The target is the filamentous hemagglutinin outer membrane protein from Nostocales.

Target sequence: MNFSRLLIGLFSVSAVSSFIPSLTPAAKAVCMTLDVSNQIAVHSRDRKANQVNNSNQHIDPDCYNNTSVHTGTQTYVGSGNADQVRNSTQILGPGQNPTGVKGPNIQIQVPVQVDVPALP

Starting minibinder sequence: PVYYDPDNNQIHLQIPGDGDIKRVRIELIARSDNDPDFTFNKTVEFEVLPGAEVTITYPPEYDDDEIIDEIEVIVTIDGREERFRVRRQ

A model of the two together, with the target as the first chain:
């Protein structure tokens, strides 16, 4: 991976929060949580980055046709230290289920941590 | 590549480590062996850095009235599609 391209890509990620919820058929239900975390530190060689991401996802067993999307980006580019701490909690509660048939509840996590001690 | 971890009810997707930001689409399709009309899907899209790992956790148990035997995961990364099937034993 080229660091110059990575830096360009990081700016793009910071500017974009994309999600497309999907509708399930009315007789069937899926509940989904998606957590996308980007913690990016580009710092001087003699400095440090501390990157902590805590993601907690809970979907009630009686959840019906619901989606929670949480996207977070923490970007540092500089000559100092970086302390990037993220705590994310997603809770989908119960809902009315017209058929009584429960679908799978799906949790998706995409944690990304980039630590680049490459600046002068 | 895809790593199936049934002991933790997880599917792990390794996003290619080359190039720039990846545009990822994930479509989940649940099916039942006993009811071919019982199917549903859910689709999400997001952007992620190259080399990211996507962890998908599916529930270990369903009610007896909710028999899902297969979850198909369709992953599209920058227009390239891959399909994975996860079966309940």
């Amino acid at each position: 991976m080229n660091f110059s391209r990575l830096l360009i890509g990081l700016f793009s990620v910071s500017a974009v929060s994309s999600f497309i919820p999907s509708l399930t058929p009315a007789a069937k239900a899926v509940c989904m949580t998606l957590d996308v975390s980007n913690q990016i530190a580009v710092h001087s060689r003699d400095r440090k980055a501390n990157q902590v991401n805590n993601s907690n996802q809970h979907i009630d067993p009686d959840c019906y046709n619901n989606t929670s999307v949480h996207t977070g980006t923490q970007t540092y580019v500089g000559s100092g230290n970086a302390d990037q701490v993220r705590n994310s909690t997603q809770i989908l509660g119960p809902g009315q289920n017209p058929t009584g048939v429960k679908g799978p509840n799906i949790q998706i996590q995409v944690p990304v941590q980039v630590d680049v001690p490459a600046l002068p | 590549p895809v790593y199936y971890d049934p002991d933790n009810n997880q599917i792990h997707l390794q996003i290619p480590g080359d190039g720039d930001i990846k545009r990822v689409r994930i479509e989940l399709i649940a099916r039942s062996d006993n009811d071919p009309d019982f199917t549903f899907n859910k689709t999400v899209e997001f952007e992620v850095l190259p080399g990211a790992e996507v962890t998908i956790t599916y529930p270990p148990e369903y009610d007896d009235d909710e028999i899902i035997d297969e979850i198909e995961v369709i992953v599209t990364i920058d227009g390239r599609e891959e399909r994975f099937r996860v079966r309940r034993q």

All structures here are computed rather than measured, so every effect on binding is a prediction.

## Round 1: Glu45

Q: What happens on swapping the binder's glutamate 45 to isoleucine?

A: The variant ranks about level with the starting design, which remains the incumbent. Neither side chain holds a steady contact with the target from this spot on strand 4, so the greasier one probably has little to bury against.

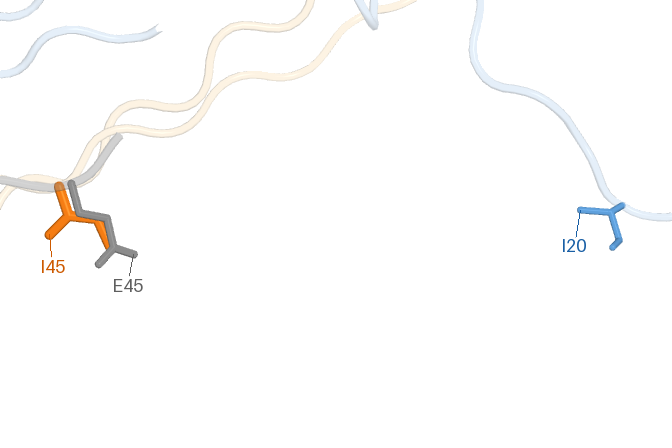
Glutamate 45 to isoleucine near target Ile20, with the old side chain gray, the new one orange and the target blue. Only one of the repeated predictions is pictured each time, with dashes for its possible hydrogen bonds; the description keeps to bonds found in a majority of the models.

## Round 2: Pro59

Q: How does proline 59 to asparagine, in a binder loop, fare?

A: It ranks higher and becomes the incumbent. Proline rests against target Pro104 and Asn105, whereas asparagine makes a backbone-to-backbone hydrogen bond with Asn105. Proline lacks a backbone NH, so replacing it plausibly extends the pairing between binder and target strands. The binder also shifts, giving its Leu49 a backbone hydrogen bond to target Asn38 and its Ala52 a contact with target Val112.

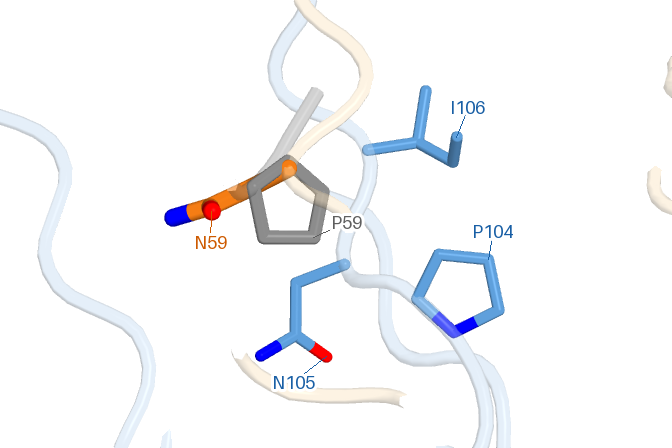
Proline 59 to asparagine, beside target Pro104, Asn105 and Ile106.

## Round 3: Tyr58

Q: What follows from changing tyrosine 58 to glutamate on binder strand 5?

A: The design ranks far lower. Tyrosine lies against target Pro104, and glutamate meets both Pro104 and Ile106, likely a costly nonpolar setting for a charge. The binder moves as well, giving up its Leu49 hydrogen bond to target Asn38 and its Ala52 contact with target Val112.

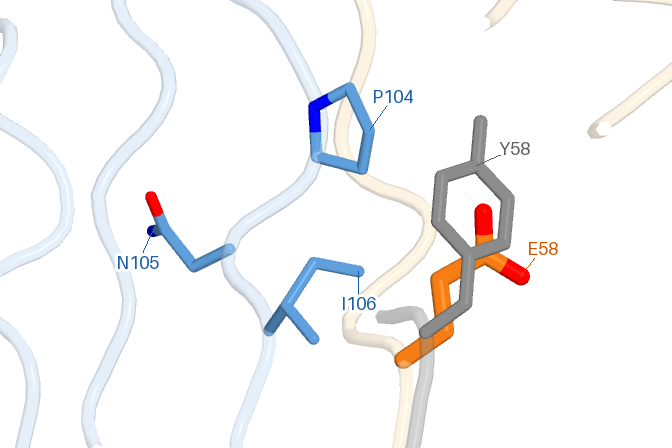
Tyrosine 58 to glutamate, with target Pro104, Asn105 and Ile106.

## Round 4: Val44

Q: Where does valine 44 to methionine, on binder strand 4, land?

A: It ranks lower than the incumbent. Valine contacts target Leu34, and the longer methionine adds Met32 and Ile108, but binder Ala52 parts from target Val112. The extra length may disturb the fit elsewhere: touching more residues need not mean fitting better.

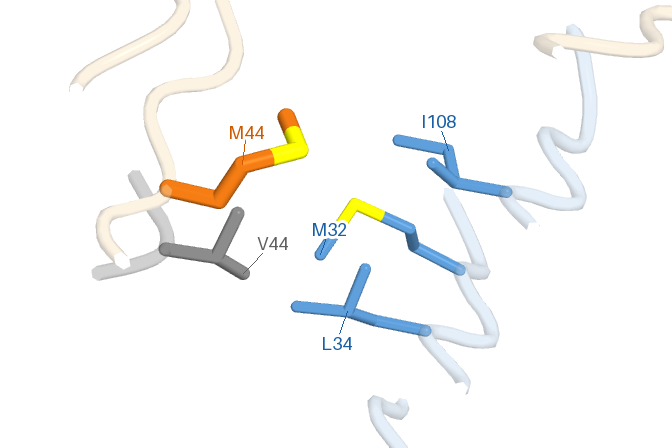
Valine 44 to methionine, among target Met32, Leu34 and Ile108.

## Round 5: Val54

Q: And valine 54 to asparagine, on binder strand 5?

A: This swap ranks far lower. Valine sits against target Val110, while the asparagine variant cannot be placed reliably, leaving its contacts unknown. A reasonable inference is that a polar amide is a poor partner for this hydrophobic patch.

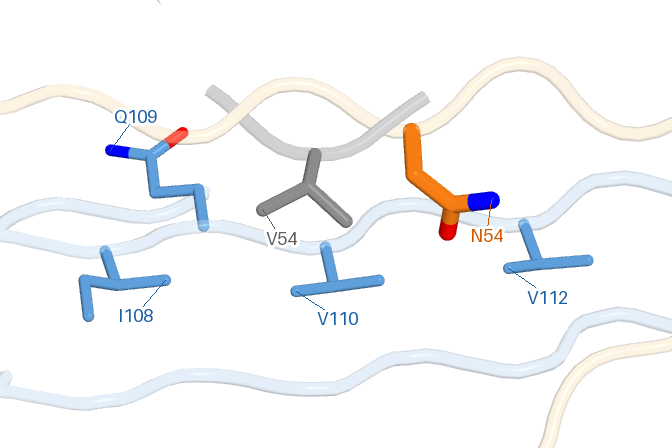
Valine 54 to asparagine, with target Ile108, Gln109, Val110 and Val112.

## Round 6: Pro50

Q: What does proline 50 to phenylalanine do in a binder loop?

A: The result ranks far lower than the incumbent. Proline only grazes target Val112. Phenylalanine reaches target Ile40 and Val114, but binder Leu49 loses its hydrogen bond to target Asn38, and binder Val48 leaves target Val110. Proline's rigidity may hold the loop in the shape its neighbors need.

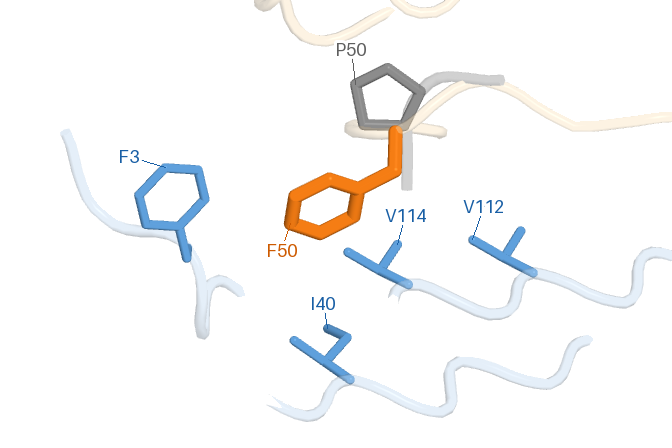
Proline 50 to phenylalanine, with target Phe3, Ile40, Val112 and Val114.

## Round 7: Ala30

Q: How about alanine 30 to phenylalanine, on binder strand 3?

A: The variant ranks higher, so the incumbent now carries Phe30 alongside Asn59. Alanine has no lasting contact with the target, while the ring reaches target Pro104 and Ile106, probably filling a hydrophobic gap. Nearby, binder Phe40 gains target Ala26 and Gly103, although binder Val44 lets go of target Leu34.

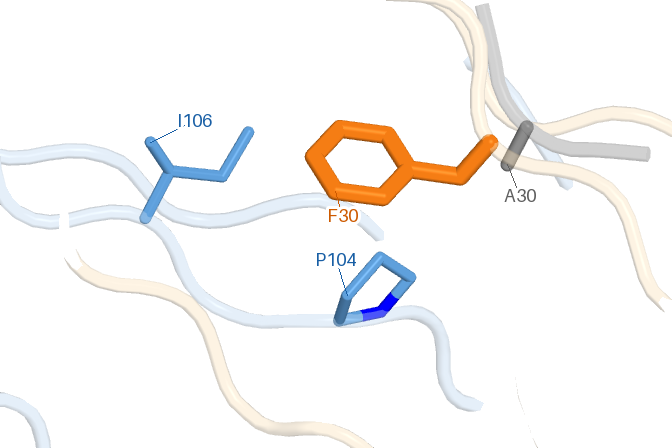
Alanine 30 to phenylalanine by target Pro104 and Ile106, with the old binder overlaid on the new pose.

## Round 8: Glu53

Q: What comes of glutamate 53 to asparagine, on binder strand 5?

A: The ranking hardly moves, and Glu53 stays. Both side chains merely brush target Gln109, Val110 and Pro111, which suggests that the charge here matters little to the interface.

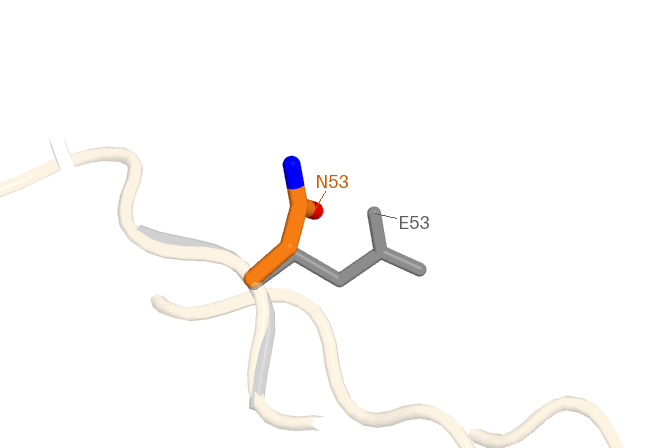
Glutamate 53 to asparagine, with the old binder overlaid on the new pose and no target residue near enough to draw.

## Round 9: Leu28

Q: How does leucine 28 to glutamate, on binder strand 3, compare?

A: It ranks lower. Leucine nestles against target Ile106, whereas glutamate only skims Ile106 and Ile108. Those hydrocarbon side chains offer a carboxylate nothing to bond with, so the swap likely sacrifices hydrophobic contact for no return.

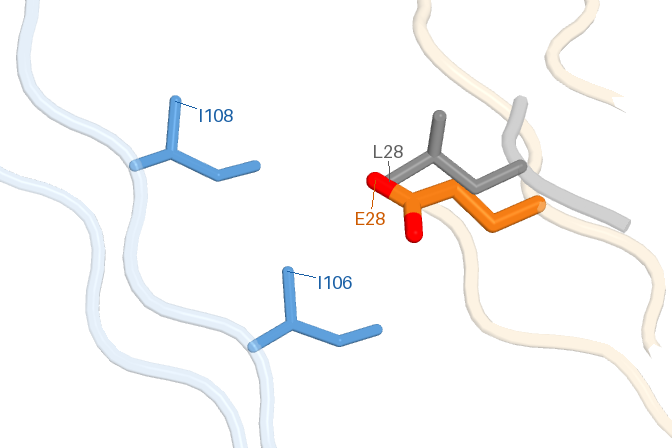
Leucine 28 to glutamate, beside target Ile106 and Ile108.

## Round 10: Leu49

Q: What is the effect of leucine 49 to phenylalanine, in a binder loop?

A: The two designs rank about alike, and the incumbent stands. Leucine contacts target Asn38, Ile40, Val112 and Val114. Phenylalanine drops the valines but keeps the rest, including the backbone hydrogen bond to Asn38, which may matter more than the exact shape of the side chain.

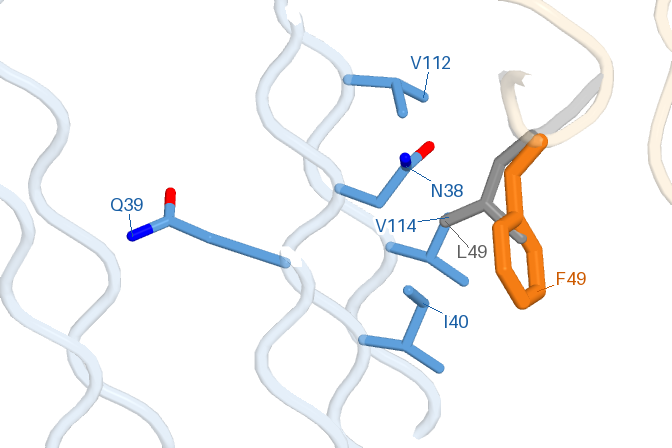
Leucine 49 to phenylalanine, with target Asn38, Gln39, Ile40, Val112 and Val114.

## Round 11: Tyr62

Q: Where does tyrosine 62 to tryptophan, on binder strand 6, leave the design?

A: Its rank is essentially unchanged, so Tyr62 remains. Tyrosine leans on target Gly103, and tryptophan spreads onto Pro104 too. Either ring seems adequate for covering this target loop.

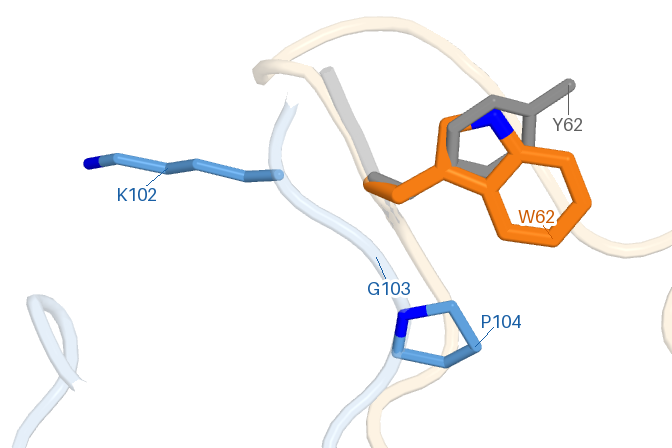
Tyrosine 62 to tryptophan, beside target Lys102, Gly103 and Pro104.

## Round 12: Glu47

Q: What about glutamate 47 to phenylalanine, on binder strand 4?

A: It roughly ties with the incumbent and is not kept. Glutamate has a backbone hydrogen bond to target Asn38, while phenylalanine makes only glancing contact with target Ser17, Val36 and Asn38. New contacts elsewhere, binder Phe40 with target Val101 and binder Glu45 with target Phe19, may offset the loss.

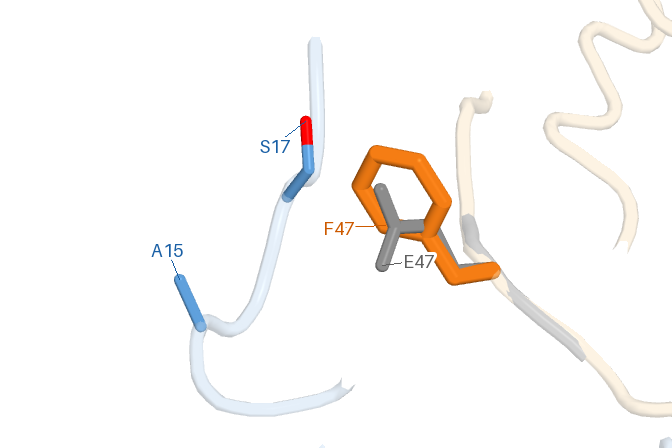
Glutamate 47 to phenylalanine near target Ala15 and Ser17, with the old binder superimposed on the new pose.

## Round 13: Lys42

Q: How does lysine 42 to glutamine, also on binder strand 4, turn out?

A: The rank holds about steady, and lysine stays. It touches target Val30, Met32 and Ile106 and hydrogen-bonds to Thr67, while glutamine retains only Met32 and Ile106. Binder Asp63 also loses its backbone bond with target Lys102. The contacts do not explain why these losses cost so little.

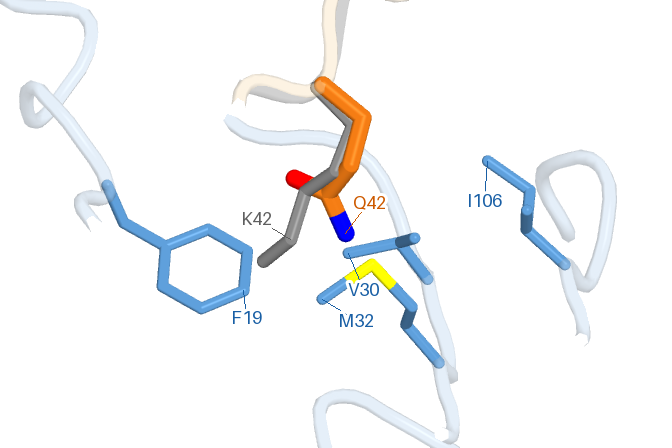
Lysine 42 to glutamine among target Phe19, Val30, Met32 and Ile106, with the old binder overlaid on the new pose.

## Round 14: Val48

Q: What does valine 48 to isoleucine, on the same binder strand, do?

A: It ranks much the same, leaving the incumbent in place. Both residues meet target Val110 and Val112, though only valine also contacts Val36. Either branched hydrophobic side chain appears to suit this valine-rich surface.

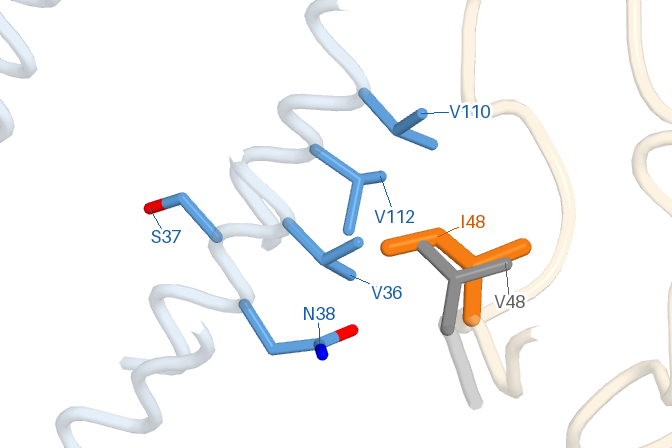
Valine 48 to isoleucine, with target Val36, Ser37, Asn38, Val110 and Val112.

## Round 15: Ala52

Q: How about alanine 52 to tyrosine, on binder strand 5?

A: This design ranks far lower. Alanine fits against target Val112. Tyrosine adds target Val114, but the binder repositions, its Leu49 losing the hydrogen bond and contact with target Asn38, and its Val48 losing target Val36. There is probably too little room for the ring in the incumbent's arrangement.

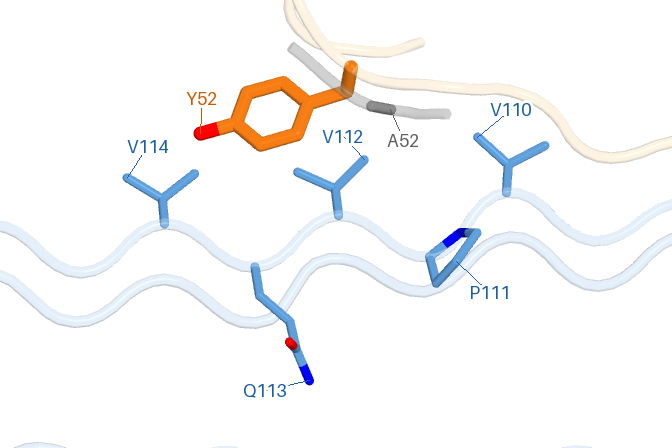
Alanine 52 to tyrosine, along target Val110 through Val114.

## Round 16: Ile56

Q: What results from isoleucine 56 to valine, on binder strand 5?

A: The variant ranks on a par with the incumbent, which keeps Ile56. Each side chain rests on target Ile108, so isoleucine's extra carbon seems dispensable.

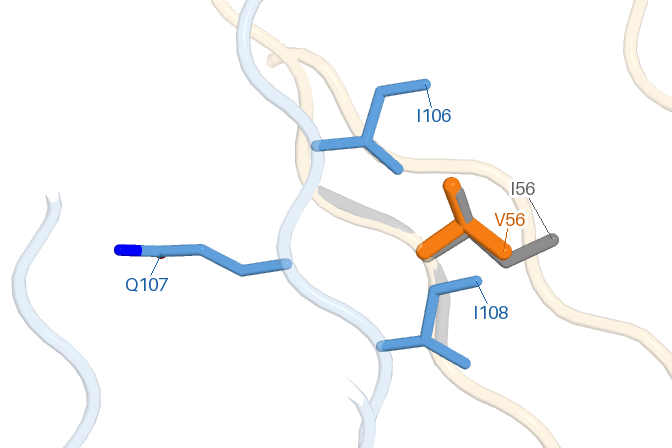
Isoleucine 56 to valine by target Ile106, Gln107 and Ile108, with the old binder superimposed on the new pose.

## What the predictions favor

The best design carries proline 59 to asparagine and alanine 30 to phenylalanine. It ranks far higher than the start, and its interface is predicted with confidence.

Final sequence: PVYYDPDNNQIHLQIPGDGDIKRVRIELIFRSDNDPDFTFNKTVEFEVLPGAEVTITYNPEYDDDEIIDEIEVIVTIDGREERFRVRRQ

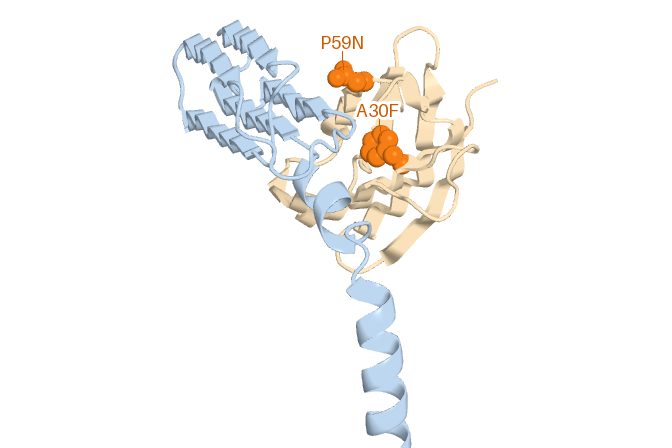
The whole final complex, with the target pale blue, the binder pale orange and the side chains that differ from the start as orange spheres.

The predictions favor a binder that pairs its backbone with the target's. Binder Thr55, Thr57, Asn59 and Asp63 bond this way to target Gln109, Gln107, Asn105 and Lys102, respectively, and position 59 seems to benefit from a free backbone NH. The backbone hydrogen bond from binder Leu49 to target Asn38 also looks worth protecting, since it disappears in the far lower-ranked variants at positions 50, 52 and 58, though never as the only change.

Around these bonds, the models favor hydrophobic side chains sized to their sites. Binder Leu28 and the aromatic Phe30, Phe40 and Tyr62 cover the target's surface around Gly103, Pro104 and Ile106. Binder Val44, Phe46, Val48, Leu49, Ala52, Val54 and Ile56 meet the nonpolar face of the target's strands, although Phe40 and Phe46 are never varied. Similar residues serve about equally at binder positions 48, 49, 56 and 62, and removing the charge at 42, 45, 47 or 53 changes little.

The predictions disfavor glutamate in place of binder Leu28 or Tyr58, a polar amide at 54, and extra bulk at 44, 50 or 52. A larger side chain helps at position 30, where there appears to be a gap to fill, but tends to rank lower where it seems to unseat the binder's loop around Leu49 and the nearby Ala52.